# Shaping a nanobody against a family 2 glycosyl transferase

The starting design is a nanobody that sets all three CDRs against its target, a family 2 glycosyl transferase, at a site made mostly of loops and helices.

Target sequence: MVSCTVCMIAKNEGPYLLEWVAYYRSLGFTKIVVYENNSTDRSAGILRKLASRKYIQHRTWKLGKYESPQITAYEDMVSRAETDWLLFVDCDEFLVMNKGSLFSMLEHIHPETDISAIGINWRVFGSSSNLVSDGRPVIERFVRASEPNFEANKHLKSFLRVGSIGAAIDMHLSDVTGRVVYADGSPLELESRGRASEIKFDVAQMNHYFGKTPEEYANKMLRGQGGAGENNHLKYWYNQELFQYHDRNEIEDLGALAHLDSVRSFIRENA

Starting nanobody: EVQLVESGGGLVQAGGSLRLSCVASGILFNADAMAWYRQPPGNERDWVATIVLEVTVYADSVKGRFTVSRDNAKNTLYLQMNSLEPEDTATYYCWDDKLYIWGQGTLVTVSS

Predicted structure:
Amino acid sequence: MVSCTVCMIAKNEGPYLLEWVAYYRSLGFTKIVVYENNSTDRSAGILRKLASRKYIQHRTWKLGKYESPQITAYEDMVSRAETDWLLFVDCDEFLVMNKGSLFSMLEHIHPETDISAIGINWRVFGSSSNLVSDGRPVIERFVRASEPNFEANKHLKSFLRVGSIGAAIDMHLSDVTGRVVYADGSPLELESRGRASEIKFDVAQMNHYFGKTPEEYANKMLRGQGGAGENNHLKYWYNQELFQYHDRNEIEDLGALAHLDSVRSFIRENA
Amino acid sequence: EVQLVESGGGLVQAGGSLRLSCVASGILFNADAMAWYRQPPGNERDWVATIVLEVTVYADSVKGRFTVSRDNAKNTLYLQMNSLEPEDTATYYCWDDKLYIWGQGTLVTVSS
């Protein structure tokens, strides 16, 4: 059976971690690995509990001077990978299979050994007119998305064949030695690194819940992040224009709700 | 080793223009999350502009005068600076928020 690891690095994602783990467990990933980068909220405690229950592998990720936490954690994951395939996703990114299962996609593509990556287009989700969080899962609260042809949907999150990953690790598409394909196995042409020239959702999509509600977006900006001085990036990277760009509510998209019951049960059992 | 190299700085009279370049070496480049900063003589490094995906945001002091653009085929981020003022005198740095790296900077001097 074709094996796959999903990997994420988290900082201050406490409200979202149980849902994210539950969701990716329900998809059937062989391993779930979560790196944790100096959180100040409940993230580390939640992840330790989930690791003790064998739901995930948890790695505390320490920063070197002038090191990207995301890139360096993903380089570490590649050096340790023991599954056939590897997927890097953010905590606000949820894989939806529109046709078949994760396993059926991988079984179809895996035998073609010169295929090194499967590119999954983003689908950007807006706030669905929610102003504040009410504690329900992200996949339940946000059910409206961009038009299919929205420019940001050209961005990819990619399954990488472990033996074919090159030196340049990237959160969208790392260098690979062989071909890059869409989830249907057809050739994928890049417009630039991590961006496909065409958008395809017929087999799979990567739901991207960037902004969520205005309340959650504001809280994200207040929590700070690393970079050129701890809070300098936050002050200058926070902006209402970026929220508005991602607040796409044109089309109802309910595909992620196939996992809602599993997510709710898991949260209840592990809260 | 991954490096960002700024160029295009120099001496210019007030009211003039310069275009700065930031070229990435050692990897394929995309400008999905990058920024320009500047450090005036004797002062702290100040934010100038940010590009995230299709969105650019500028410091109030440069809005309308400076424009960020990119050319991913050339692994290059640009800062077009128009209507330069003496207060724009600084060493200009690019920053890649994915890789957490700074360039080494390029000096811009605006004479009155």

Numbering runs sequentially along each chain, without an antibody scheme. The structures and binding effects are all computed, and none has been tested experimentally.

CDR1 hydrogen-bonds to target R193. CDR2 lies against target W122, H155, L242 and Y245, while CDR3 covers target E67 to P69 and forms a salt bridge to D170. Binder A35, T50, V52, W95 and D97 gather around target W237. This design is the first incumbent, the best so far, on which the next candidate is built.

## 1. L28Y

Binder L28, in CDR1, rests against target R193 and hydrogen-bonds to it through the backbone. If L28Y is engineered in, the target is predicted to find the nanobody an essentially unchanged partner, so leucine stays.

The pose shifts, and the tyrosine only grazes target I169, D170 and R193. Gains elsewhere, including a hydrogen bond from binder D32 to target H172, may offset the losses.

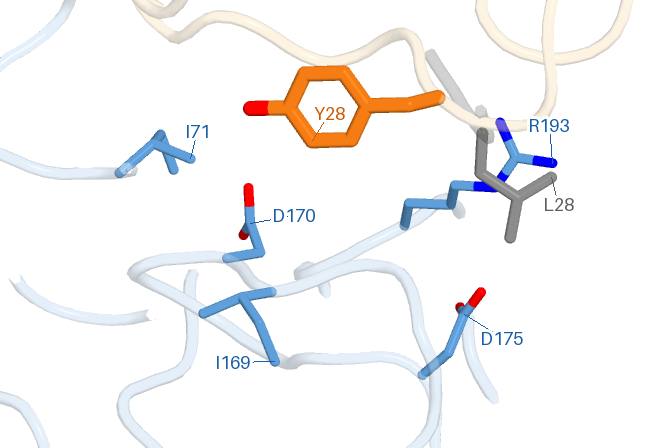
L28Y near target I169, D170 and R193, with the old side chain gray, the new one orange and target residues blue. The close-ups each come from a single predicted structure, whose polar contacts are dashed; the text counts only contacts that most of the models share.

## 2. L28E/N30Q/V55N

Binder L28 and N30 both hydrogen-bond to target R193, while V55 in CDR2 sits against target E241, L242 and Y245. Predicted affinity for this variant goes down sharply, and it is dropped.

No reliable pose emerges. Making two hydrophobic side chains polar could cost packing, but the substitutions cannot be judged separately.

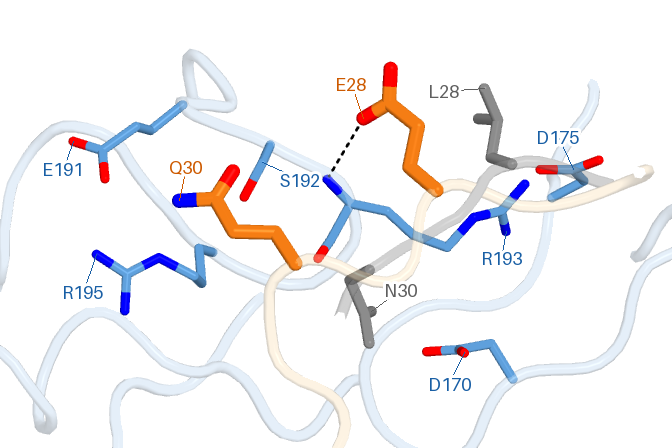
L28E and N30Q near target S192, R193 and R195.

## 3. V55L/Y100E

Binder V55 contacts target E241, L242 and Y245, and Y100 in CDR3 spreads over target E67, S68, P69 and G227. With V55L/Y100E in place, modelled binding is weaker than for the incumbent, which stands.

L55 loses target Y245, E100 keeps only P69, and the shifted pose gives up the CDR1 hydrogen bonds to R193. Glutamate is plausibly a poor replacement for a ring beside acidic E67, though the leucine may share the blame.

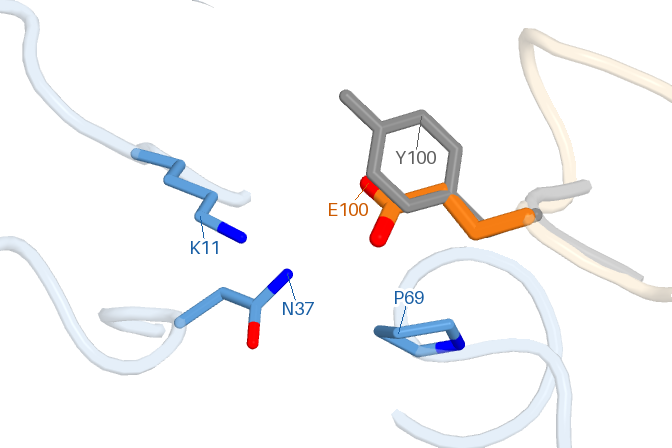
Y100E near target K11, N37 and P69, with the old binder laid onto the new pose.

## 4. Y100T

Here the only change is to the tyrosine covering target E67 to P69 and G227. The binder with Y100T is expected to bind less avidly than the incumbent, and is set aside.

Its placement is too uncertain to read contacts from. Threonine keeps a hydroxyl but is probably too short to cover the surface that the ring does.

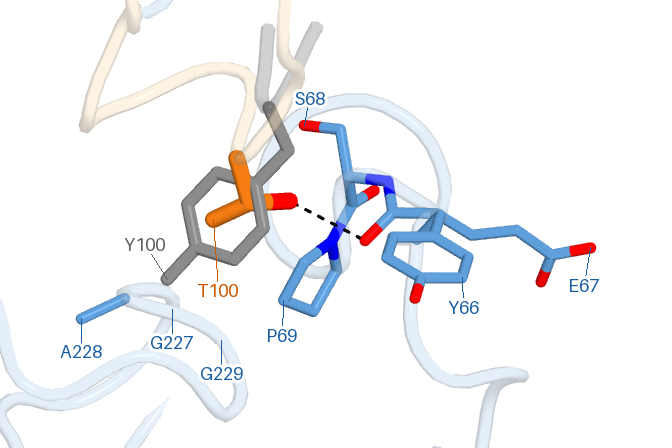
Y100T near target E67, S68, P69 and G227.

## 5. V57L/Y100L

Binder V57, in CDR2, touches target N239, and Y100 still lies over target E67 to P69 and G227. Relative to the incumbent, V57L/Y100L leaves the predicted association about the same and is not adopted.

In a shifted pose, L57 adds target Y236 and E241, while L100 merely brushes E67 and P69. Either leucine is a tolerable substitute for the ring, or the extra packing at position 57 compensates.

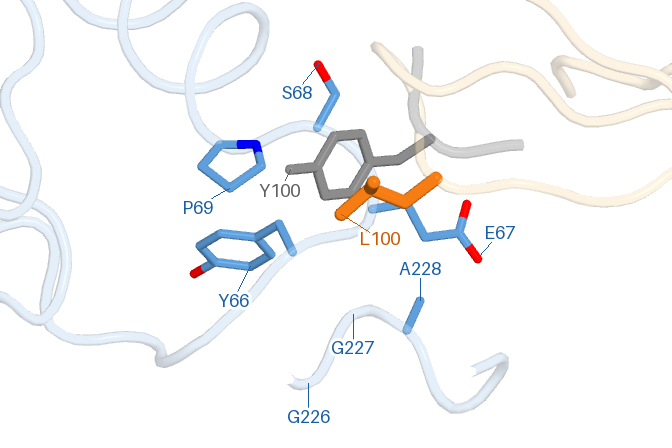
Y100L near target E67, P69 and G227.

## 6. L99R

Binder L99, in CDR3, makes only glancing contact with target S68 and I71. Computed affinity after L99R stands above that of the incumbent, so this candidate takes over.

The arginine leans on target I71 and forms a salt bridge with D170. A long aliphatic stem with a positive tip seems well suited to a hydrophobic residue beside an acid. The pose also moves, bringing binder L53 onto target Y245 and breaking the CDR1 hydrogen bonds to R193.

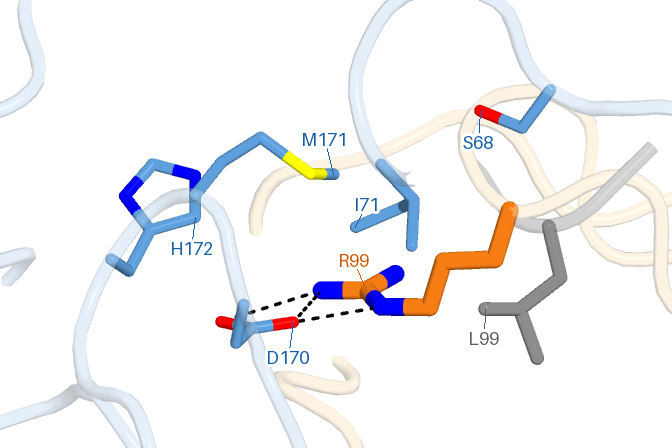
L99R near target S68, I71 and D170.

## 7. F29Y/Y100D

Binder F29, in CDR1, hardly reaches target R193, and Y100 now lies along target Y66 to P69. If F29Y/Y100D is introduced, the target is predicted to find a far looser partner, and neither substitution is kept.

There is no dependable pose to inspect. A short acid replacing the ring near target E67 would fit the result with Y100E, but F29Y may contribute too.

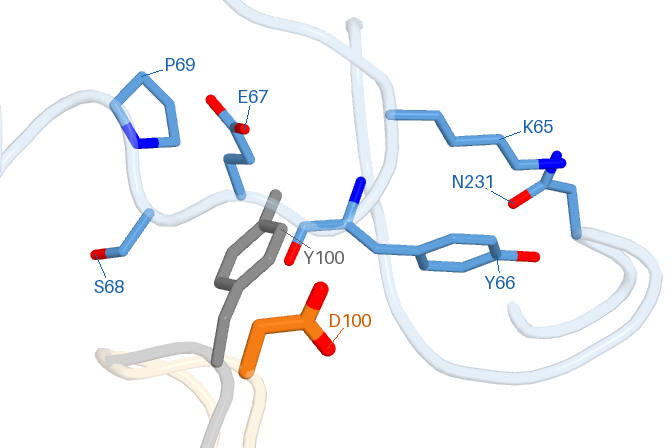
Y100D near target Y66, E67, S68 and P69.

## 8. T50Y/R99L

Binder T50, in CDR2, touches target L234 in the incumbent, while R99 engages target I71 and D170. Predicted affinity for the T50Y/R99L variant goes down, so both residues stay.

Y50 meets target Y236 and W237, but the restored leucine only skims its neighbours and cannot make the salt bridge. Undoing the earlier gain probably explains at least part of the decline, leaving the tyrosine's own effect unclear.

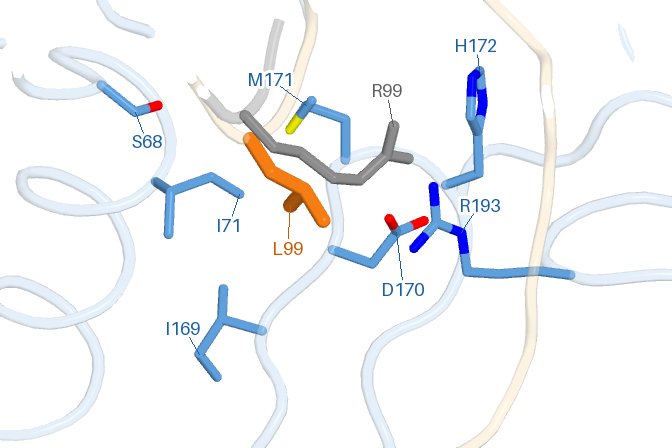
R99L near target I71, I169 and D170.

## 9. V55I/R99A

Binder V55 nestles against target E241, L242 and Y245, and R99 spans target I71 and D170. With V55I/R99A in place, modelled binding is much weaker than for the incumbent, and the candidate is discarded.

The complex cannot be placed with confidence. Alanine has neither the reach nor the charge of arginine, which makes it the likelier culprit, although V55I is not tested alone.

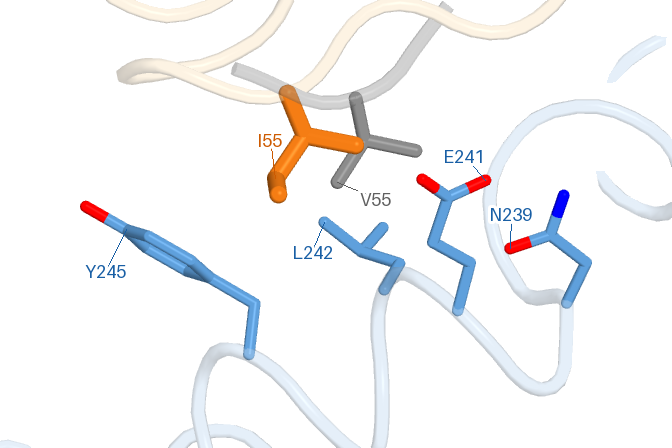
V55I near target E241, L242 and Y245.

## 10. N30S/V57I

Binder N30 now just brushes target H155 and R195, and V57 rests on target W237. The binder with N30S/V57I is expected to bind more avidly than the incumbent, and replaces it.

S30 has no persistent partner, I57 contacts target N239, and the framework loses contacts with target H233 and E230. These contacts do not explain the gain.

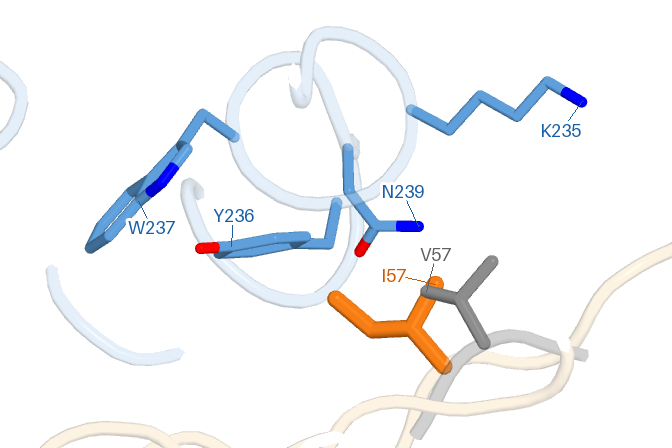
V57I near target Y236, W237 and N239.

## 11. T50R

In the new incumbent, binder T50 sits against target Y236. Relative to that design, T50R weakens the predicted association, so threonine is retained.

The arginine reaches both Y236 and W237 of the target but finds no salt bridge. Accommodating a long, charged side chain here may cost more than the added contact returns.

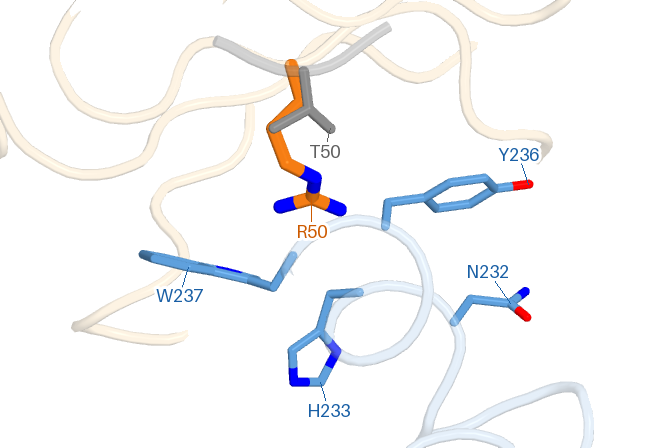
T50R near target Y236 and W237.

## 12. A31P/L53Y/K98A

Binder A31 in CDR1 grazes target H155, and L53 in CDR2 contacts target W122, H155 and Y245. Binder K98 in CDR3 lies on target M171, with a backbone hydrogen bond to S68. Predicted affinity after A31P/L53Y/K98A stands above that of the incumbent, and all three carry forward.

P31 fits against target H155 and H172, and Y53 against W122, H155 and H246. A98 keeps the backbone bond, which needs no lysine. Binder L28 regains its bond to target R193, S30 hydrogen-bonds to target D170, and E54 forms a salt bridge with target R195. Rings may suit this histidine-rich patch, and proline may steady CDR1, but no single substitution can be credited.

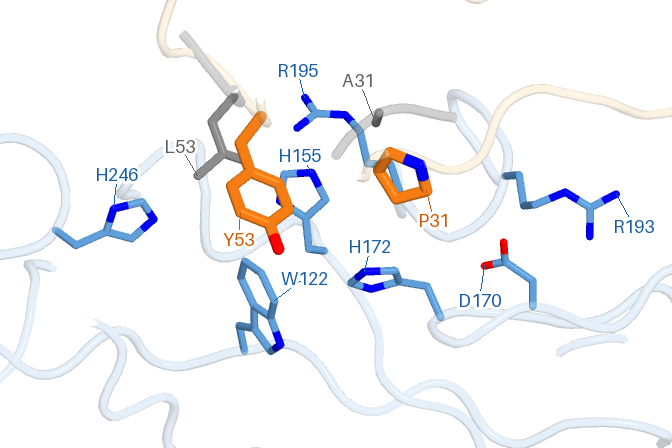
L53Y and A31P near target W122, H155, H172 and H246.

## 13. V52F/T56P

In CDR2, binder V52 touches target W237 and L242, while T56 scarcely meets target E241. If V52F/T56P is built in, the target is predicted to find a tighter partner, making this the incumbent.

The phenylalanine keeps valine's partners and extends to target F210, Y238 and H246. Binder Y53 gains a hydrogen bond to target H172, and binder E54 no longer sits close to the like-charged target E151. Better filling of an aromatic pocket is the likely reason, though P56, without any lasting contact, could help by shaping the loop.

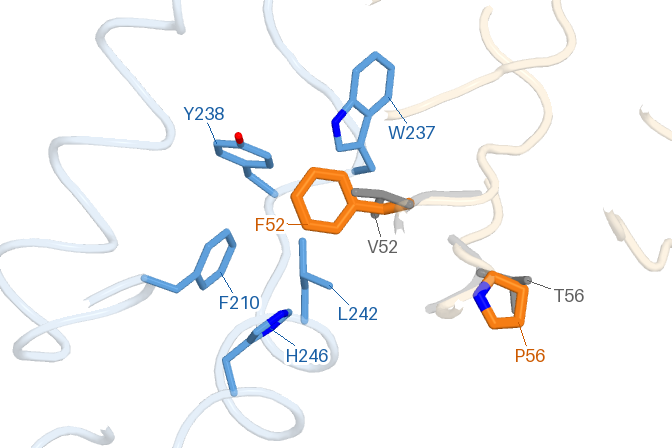
V52F and T56P, shown with target F210, W237, Y238, L242 and H246.

## 14. T50D

Binder T50 now lies against target W237. Predicted affinity for the T50D variant falls steeply, and the incumbent holds.

The aspartate contacts target L234 instead. Binder A33 and W47 both lose target W237, and W47 also loses Y236. A carboxylate is costly to strip of water, and it probably unsettles this aromatic packing.

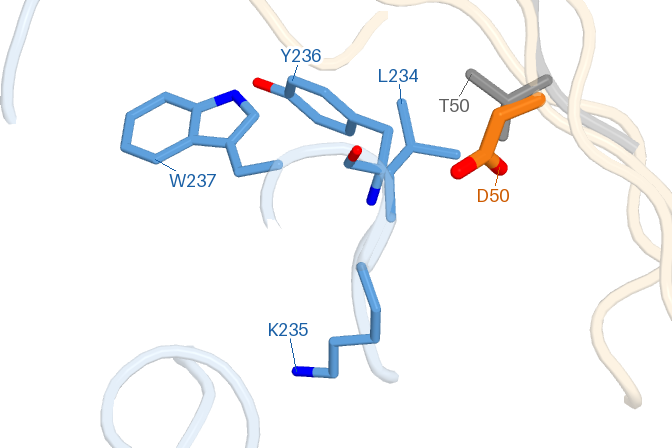
T50D near target L234, Y236 and W237.

## The final design and what the target favors

The best design comes from candidate 13. It carries N30S/A31P/V52F/L53Y/T56P/V57I/K98A/L99R and is predicted to bind far better than the start, with a confidently modelled interface.

Final nanobody: EVQLVESGGGLVQAGGSLRLSCVASGILFSPDAMAWYRQPPGNERDWVATIFYEVPIYADSVKGRFTVSRDNAKNTLYLQMNSLEPEDTATYYCWDDARYIWGQGTLVTVSS

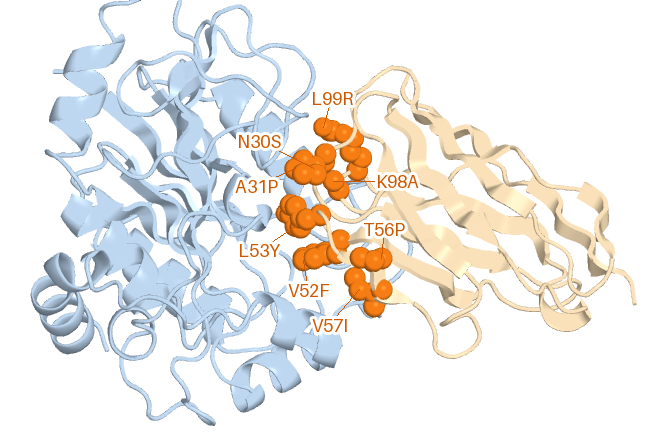
The final complex, with the target pale blue, the binder pale orange and side chains that differ from the start as orange spheres.

In CDR3, the predictions favor arginine at binder position 99, reaching over target I71 to D170. This is the only gain isolated by a single substitution. They also favor keeping Y100, which finally covers target E67 to P69 and hydrogen-bonds to the backbone of G226 to A228. Position 98 can be small, since it holds target S68 through its backbone.

In CDR2, they favor aromatic residues, with F52 among target F210, W237 and Y238, and Y53 against target W122, H155 and H172. Binder P31 in CDR1 shares those histidines. All three arrived alongside other substitutions, so their individual worth is inferred. A small, neutral T50 joins binder A33, W47 and I57 around target W237, and V55 supplies hydrophobic contact with target L242 and Y245.

The predictions argue against either charge at binder position 50, short polar or acidic residues at 100, and giving up the arginine at 99.